Side-chain changes in a minibinder against a DUF3870 domain protein

An exposed leucine sat in the middle of a helical face of the target, a bacterial DUF3870 domain-containing protein, with charged and polar side chains around it. An 89-residue minibinder was modelled against this face. Every structure and binding outcome described here came from computation, and none from experiment.

Target sequence: MYAEHTCFVVGESKSPGNNAITKKYDSFFAGFVVDMKSHEIVDVECTAMLDITVYFVHSLFIGKKMTDGDSVEQAITNRYFGSSQKALIVAFKQAQLKYCDIMNI

Starting binder: SPSPEALADSYTPEQALDLIEQAAEGSAKVIFMGLDILEYLVAGERNHPGDPEYEAAVREGFAAFREAAKRLPPDKRPEFERRLAEIEQ

Co-folded model of the target and the binder:
Amino acid sequence: MYAEHTCFVVGESKSPGNNAITKKYDSFFAGFVVDMKSHEIVDVECTAMLDITVYFVHSLFIGKKMTDGDSVEQAITNRYFGSSQKALIVAFKQAQLKYCDIMNI
Amino acid sequence: SPSPEALADSYTPEQALDLIEQAAEGSAKVIFMGLDILEYLVAGERNHPGDPEYEAAVREGFAAFREAAKRLPPDKRPEFERRLAEIEQ
């Protein structure tokens, strides 16, 4: 249950264009619930095969701010060694750009 | 913060350019934030010399931000153009 001053922003990392089939099912997604007053990430979920991956990624982001990309990217680079590491970085950056544009910050 | 070289291979040239074009259509602050992605794209080009996808994406990325600079407030434009020039070096 999320407060009224939160928003939901989704970032996507698309597969390279070399796939023979539509990329609709080859994308990686990360969803962020953001406190619009503090810009704090209060919840996150991403495309994952394992529940523990979702819980770990959640632990990397909670308490960080959508406006502070360096802290987030450093945490991913240093601590998340899943095959989706690069996809998570790209999806986060896309969500960050969307959020900051919406909020005009 | 991770260096541009450390993050360069996280983005394909297509992904980086798409994000640059998204940022270039945003507010002034978002346009400035997009310079980080341009740095990553330029670093990626250095890691893939002669790759036409990187060369095209870098050329198009600079073009997008040069056009975006025209929409920046006059007091912010010189700083943005200085940072563009630094990345190009």

That leucine, target Leu97, met Leu19, Gln22 and Ala23 of binder helix 2 and Met33 of helix 3. Helix 1 and its flanking loops reached target residues from Asp70 to Val90. Each mutant carried substitutions in the binder and was compared with the parent, the best design up to that point.

1. Leucine 7 to arginine with valine 30 to leucine ranked worse. In the parent, Leu7 of helix 1 lay against target Glu73, and Val30 of helix 3 against target Cys100 and Asp101. Arginine might have paired with the glutamate, but the mutant could not be placed reliably.

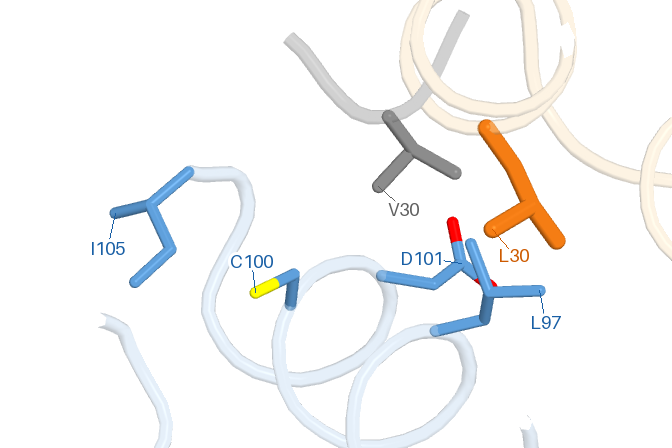
Valine 30 to leucine, with the old side chain in gray, the new one in orange, and target Leu97, Cys100, Asp101 and Ile105 in blue. The close-ups each come from a single predicted structure, whose polar contacts are dashed; the text follows the consensus of the predictions, so the two can differ.

2. Aspartate 9 to tyrosine plus glutamine 22 to glycine was predicted to diminish binding. The Asp9 backbone had hydrogen-bonded to target Lys86, while Gln22 touched target Leu97. Glycine removed that side chain and may have loosened helix 2, though the new pose was uncertain.

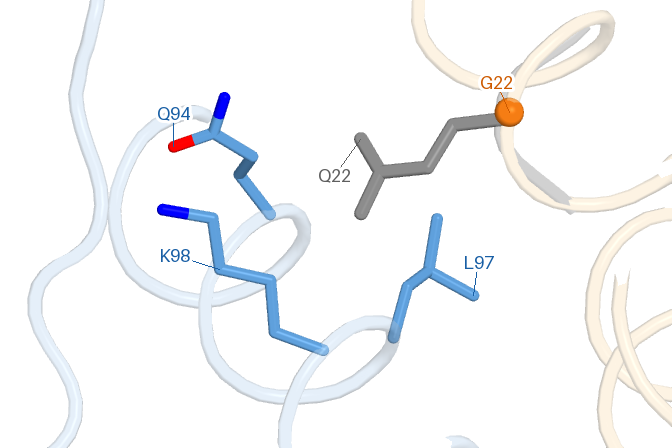
Glutamine 22 to glycine, laid onto the parent's pose, with target Gln94, Leu97 and Lys98.

3. Serine 1 to arginine, glutamine 22 to alanine and isoleucine 37 to methionine made a poorer predicted binder. The original residues had met target Asp70, Leu97 and Lys93, respectively. With three separate patches altered and no dependable pose, the cause stayed open.

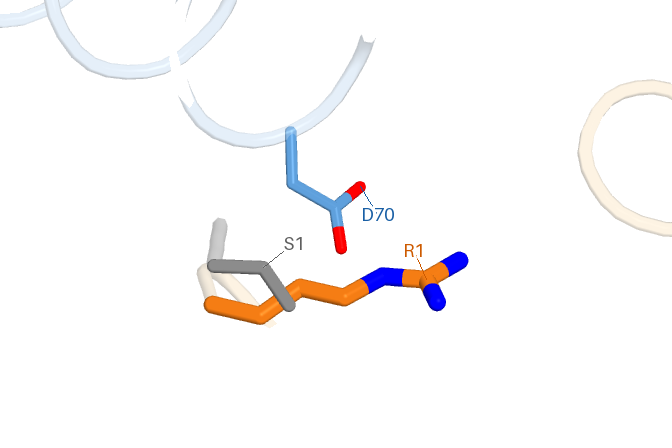
Serine 1 to arginine, laid onto the parent's pose, with target Asp70.

4. Leucine 7 to glutamine, glutamate 14 to aspartate and alanine 23 to threonine came out behind in the prediction. Leu7 had touched target Glu73 and Ala23 target Leu97, while Glu14 had no steady partner. The new contacts were unresolved, but aspartate and threonine generally suit helices less well than the residues they replaced.

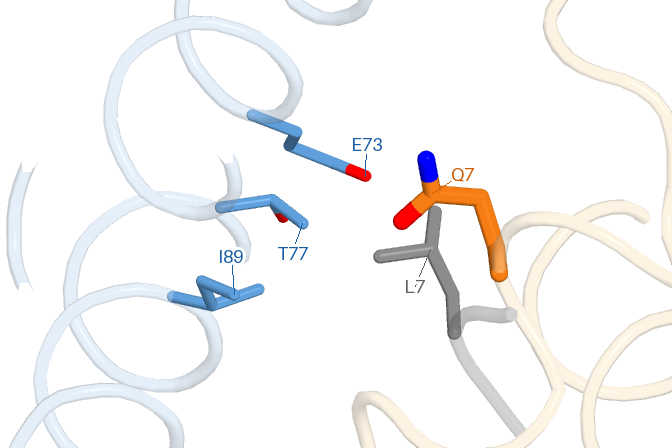
Leucine 7 to glutamine, with target Glu73, Thr77 and Ile89.

5. Serine 10 to glutamine with glutamate 14 to aspartate gave a predicted loss. Ser10 of helix 1 had nestled against target Lys86 and Ile89. Glutamine may have been too long there, but the pose was unreliable and the aspartate could also have mattered.

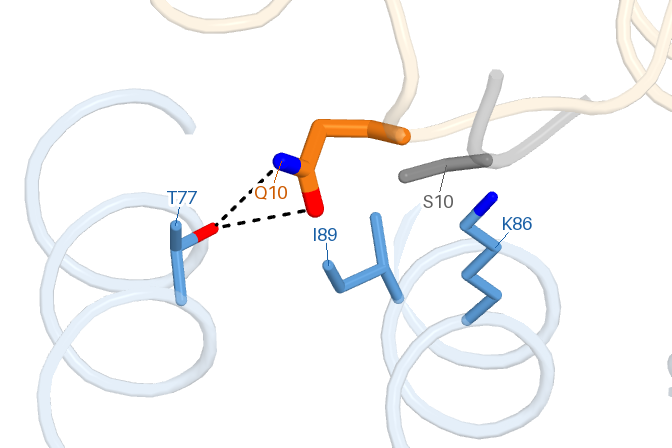
Serine 10 to glutamine, with target Thr77, Lys86 and Ile89.

6. Aspartate 9 to asparagine, tyrosine 11 to phenylalanine and alanine 23 to glutamate ranked worse. Asp9 had bonded to target Lys86 through its backbone, and loop residue Tyr11 had covered target Ile89 and Val90. No clear pose emerged, although a charge at position 23, beside target Leu97, was one plausible cost.

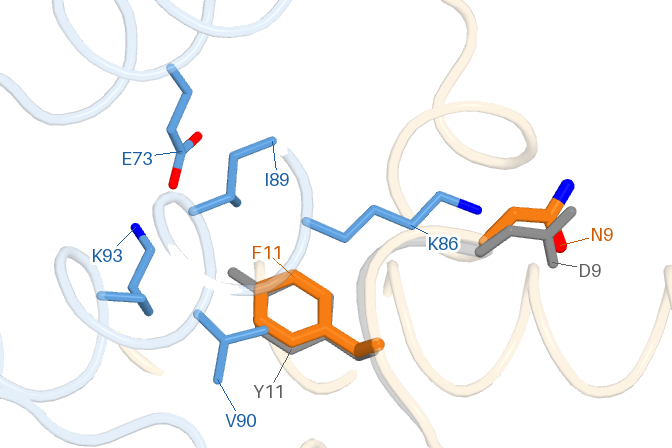
Tyrosine 11 to phenylalanine and aspartate 9 to asparagine, laid onto the parent's pose, with target Glu73, Lys86, Ile89 and Val90.

7. Serine 1 to asparagine, leucine 7 to alanine and isoleucine 37 to valine were together predicted to diminish binding. These positions had contacted target Asp70, Glu73 and Lys93, respectively. Trimming two hydrophobic side chains perhaps gave up packing, but the model was too uncertain to show it.

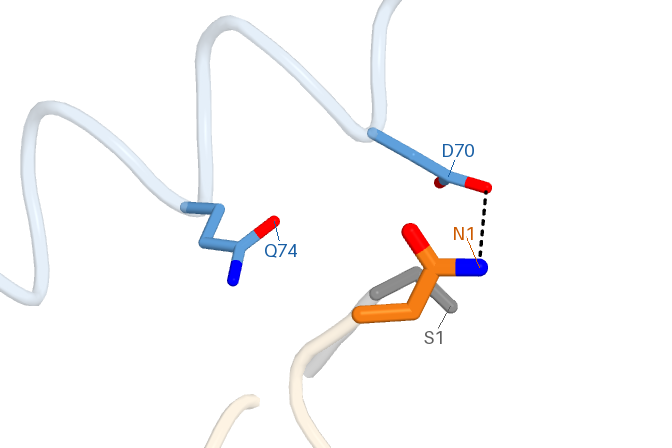
Serine 1 to asparagine, with target Asp70 and Gln74.

8. Tyrosine 11 to phenylalanine, lysine 29 to isoleucine and isoleucine 37 to methionine produced a poorer predicted binder. Lys29 of helix 3 had leaned on target Ile105, seemingly a fair partner for isoleucine. Without a trustworthy pose, its effect could not be separated from those of the other two interface substitutions.

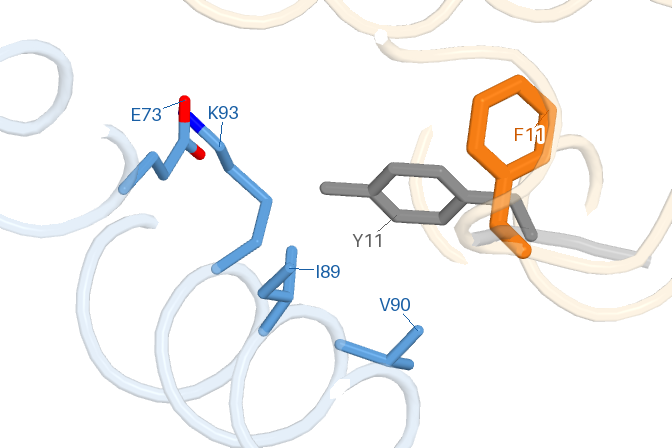
Tyrosine 11 to phenylalanine, laid onto the parent's pose, with target Glu73, Ile89, Val90 and Lys93.

9. Lysine 29 to arginine was predicted to boost binding. Arg29 kept the contact with target Ile105 and also reached Cys100, possibly because its broad guanidinium group offered more surface. The binder shifted too: Pro2 met target Ile89, and Ala6 and Leu7 met target Lys86. Ser1, Asp9 and Ser10 let go of target Asp70, Lys86 and Ile89, respectively. This mutant became the parent.

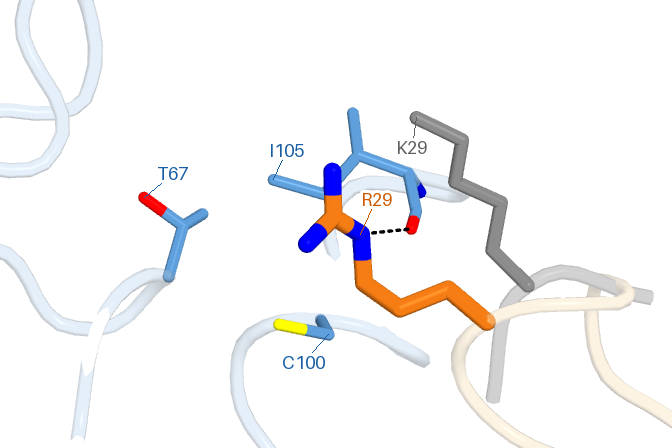
Lysine 29 to arginine, with target Thr67, Cys100 and Ile105.

10. Alanine 6 to isoleucine, leucine 7 to arginine and tyrosine 54 to histidine ranked far worse. Ala6 and Leu7 had shared target Lys86, with Leu7 also covering target Ile89 and Val90, while Tyr54 of helix 4 only grazed target Pro16. Arginine probably suited that basic and hydrophobic patch badly, though the mutant had no settled placement.

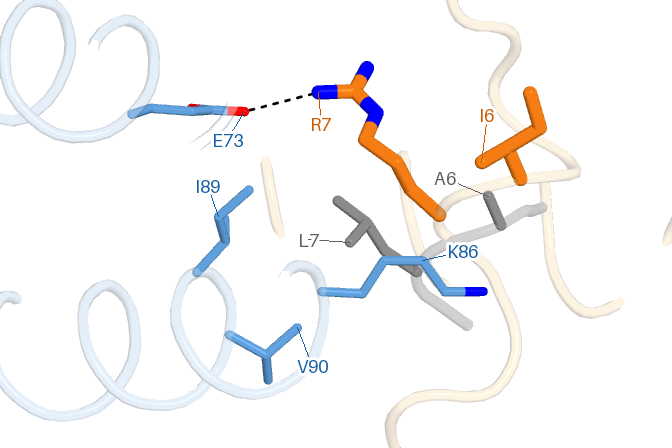
Leucine 7 to arginine and alanine 6 to isoleucine, with target Glu73, Lys86, Ile89 and Val90.

11. Proline 2 to asparagine, serine 10 to asparagine and tyrosine 40 to lysine brought a large predicted gain. Tyr40 of helix 3 had rested on target Lys93. Lys40 instead formed salt bridges with target Asp70 and Glu73, despite the like charge of Lys93 nearby. As the pose shifted, position 10 traded backbone bonds with target Ser13 and Lys14 for hydrogen bonds to Glu73 and Thr77, and position 2 moved from target Ile89 to Asp70. Leu7 left target Lys86 and Val90 for the two acids, and Tyr11 gained a hydrogen bond to target Glu73. Satisfying this acidic patch likely helped, though no substitution was isolated. All three were carried forward.

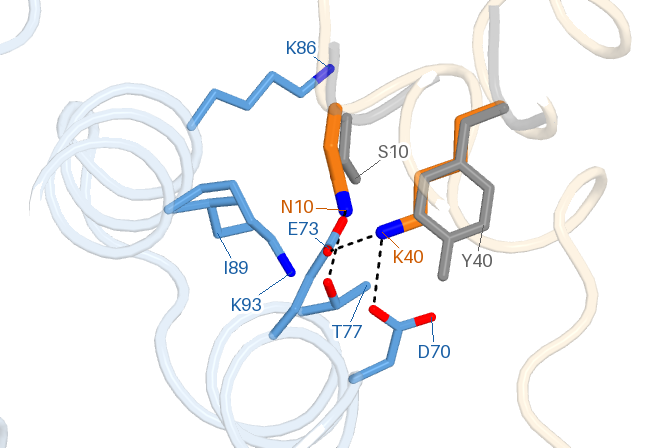
Serine 10 to asparagine and tyrosine 40 to lysine, the old binder laid onto the new pose, with target Asp70, Glu73, Thr77 and Lys93.

12. Asparagine 10 to serine with glutamate 14 to arginine came out far behind in the prediction. Serine still touched target Ile89 but lacked the hydrogen bonds to Glu73 and Thr77, and Tyr11 lost its packing against target Glu73. Glu14 had skimmed target Pro16, whereas Arg14 found no lasting partner. Serine's shorter reach seemed the likelier cause.

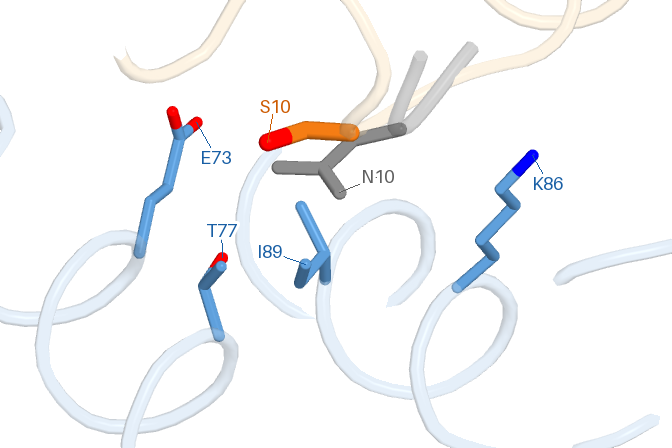
Asparagine 10 to serine, with target Glu73, Thr77, Lys86 and Ile89.

13. Serine 1 to asparagine plus lysine 40 to glutamate was predicted to diminish binding sharply. The Ser1 backbone had bonded to target Gln74, and Lys40 had bridged target Asp70 and Glu73. Reversing the charge presumably turned attraction into repulsion, although no reliable pose confirmed this.

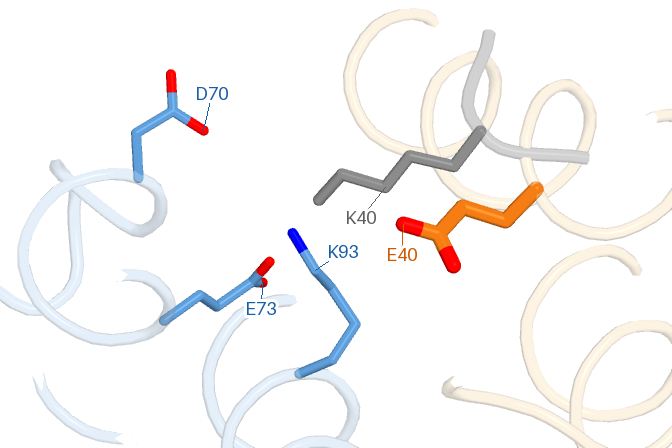
Lysine 40 to glutamate, with target Asp70, Glu73 and Lys93.

14. Alanine 23 to leucine gave a far poorer predicted binder. The alanine methyl had sat directly against target Leu97, and the mutant could not be positioned convincingly. Since leucine suits both helices and hydrophobic partners, lack of room was the natural inference. It also fitted the earlier mutants carrying threonine and glutamate here.

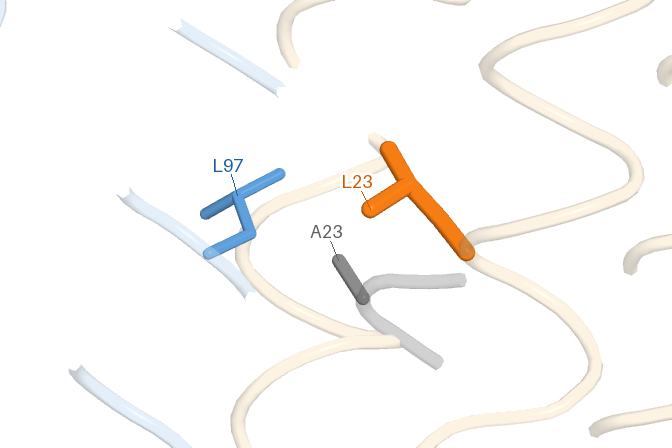
Alanine 23 to leucine, with target Leu97.

15. Asparagine 10 to glutamate, tyrosine 11 to lysine and methionine 33 to asparagine caused a large predicted loss. Asn10 and Tyr11 had both bonded to target Glu73, and Met33 had spanned target Gln96, Leu97 and Cys100. The pose was unresolved, and an acid facing an acid, the missing ring or the shortened side chain could each have contributed.

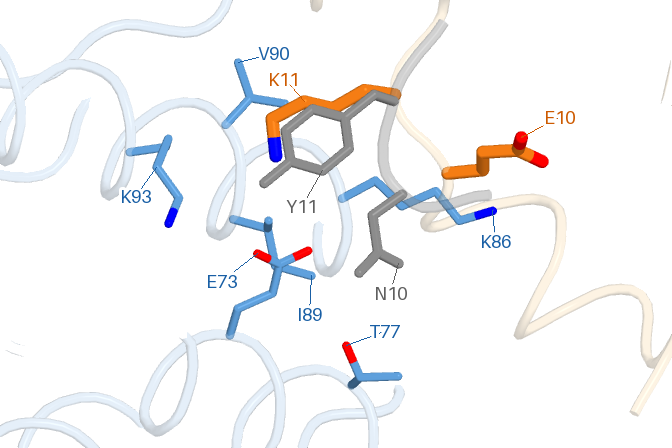
Tyrosine 11 to lysine and asparagine 10 to glutamate, laid onto the parent's pose, with target Glu73, Thr77, Ile89 and Val90.

16. Methionine 33 to asparagine, on its own, ranked far worse. Where methionine had lain across target Gln96, Leu97 and Cys100, asparagine merely brushed Cys100 and Ile105. Gln22 also lost its hold on target Gln94 and Leu97, and a new bond from Arg29 to the backbone of target Asn104 did not compensate. This surface apparently needed a long, nonpolar side chain.

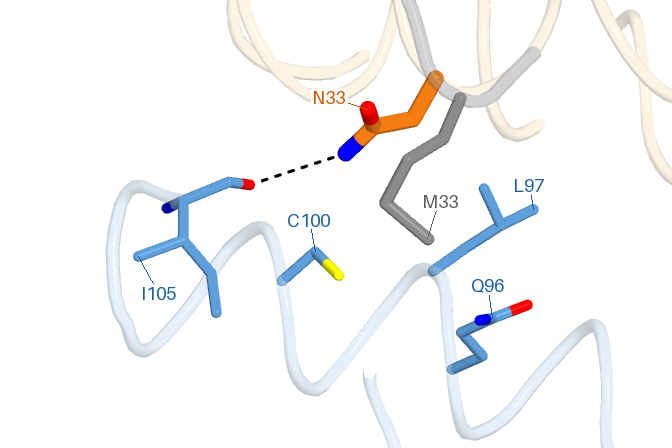
Methionine 33 to asparagine, with target Gln96, Leu97, Cys100 and Ile105.

17. Leucine 7 to phenylalanine, tyrosine 11 to phenylalanine and aspartate 36 to isoleucine fell far behind in the prediction. Removing Asp36 from helix 3 might have eased repulsion with target Asp70. However, Phe11 lacked the hydroxyl for bonding to target Glu73, and Phe7 added bulk where leucine had met target Asp70, Glu73 and Gln74. An uncertain pose left these effects unseparated.

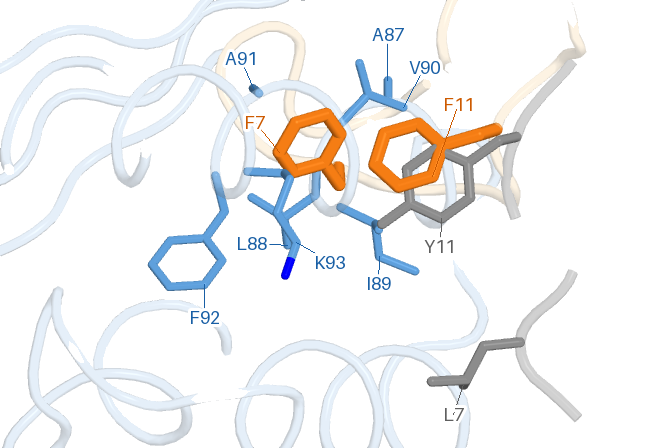
Leucine 7 to phenylalanine and tyrosine 11 to phenylalanine, laid onto the parent's pose, with target Ala87 through Lys93.

18. Glutamate 25 to proline with phenylalanine 65 to leucine was predicted to boost binding greatly. Neither position, in a loop and helix 4 respectively, touched the target steadily before or after, so direct contacts did not explain the result. Elsewhere, Arg29 picked up contacts with target Thr67 and Cys100, and Tyr11 left target Ile89. Gln22 left target Leu97 and moved its hydrogen bond from the backbone to the side chain of target Gln94. Proline may have stiffened the loop, or leucine adjusted the binder's internal packing. Both were kept.

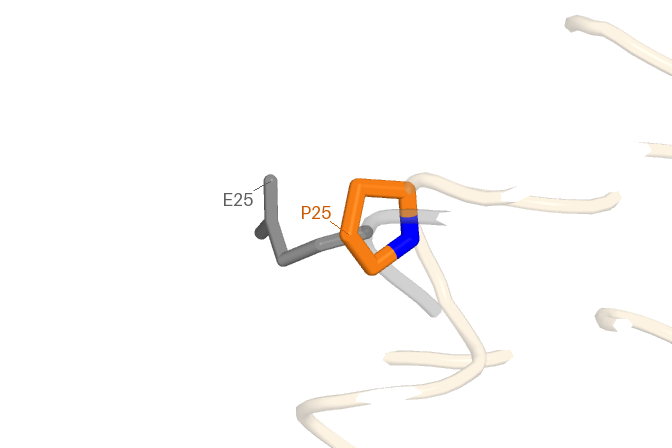
Glutamate 25 to proline, with no target residue close enough to be drawn.

19. Asparagine 10 to isoleucine and isoleucine 37 to tyrosine made a much poorer predicted binder. The isoleucine side chain could not reproduce the hydrogen bonds from Asn10 to target Glu73 and Thr77, and tyrosine may have crowded target Lys93, where Ile37 had rested. No dependable pose was available to distinguish the two.

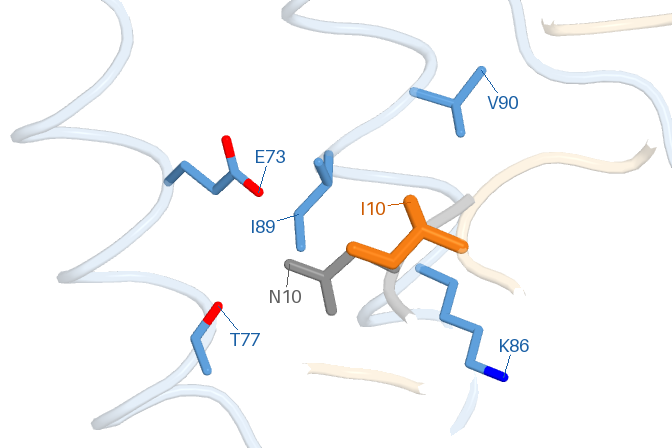
Asparagine 10 to isoleucine, with target Glu73, Thr77, Lys86 and Ile89.

The best design overall was mutant 18: SNSPEALADNYTPEQALDLIEQAAPGSARVIFMGLDILEKLVAGERNHPGDPEYEAAVREGFAALREAAKRLPPDKRPEFERRLAEIEQ

It carried Asn2, Asn10, Pro25, Arg29, Lys40 and Leu65, ranked far better than the starting binder, and had a confidently predicted interface.

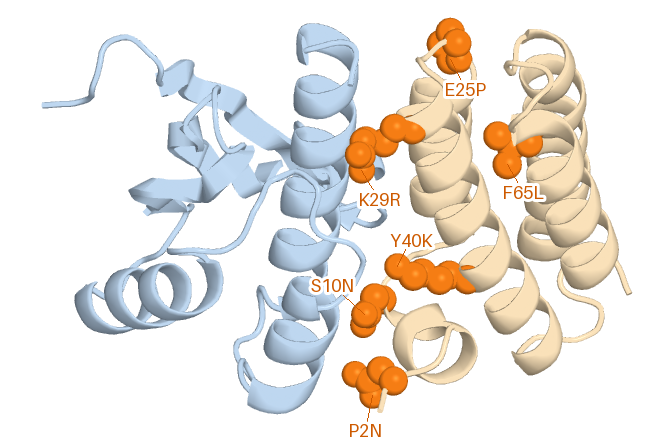
The whole final complex, with the target in pale blue, the binder in pale orange and side chains that differ from the start as orange spheres.

The predictions favored a binder that served two different patches. Around target Asp70, Glu73 and Thr77, they favored a positive charge at binder position 40 and hydrogen-bond donors at 10 and 11, namely asparagine and tyrosine, with Leu7 alongside. Around target Leu97 and Cys100, they favored close nonpolar packing, with a small alanine at binder position 23, a long methionine at 33 and arginine at 29 on the rim. Binder Leu19, Val30 and Ile37 completed that surface, though none was tested alone. Away from the interface, Pro25 and Leu65 were favored as a pair.

The clearest things to avoid were bulk at position 23 and a short polar residue at 33. Mutants with several substitutions also argued, less directly, against an acid at 40 and against giving up the donors at 10 and 11.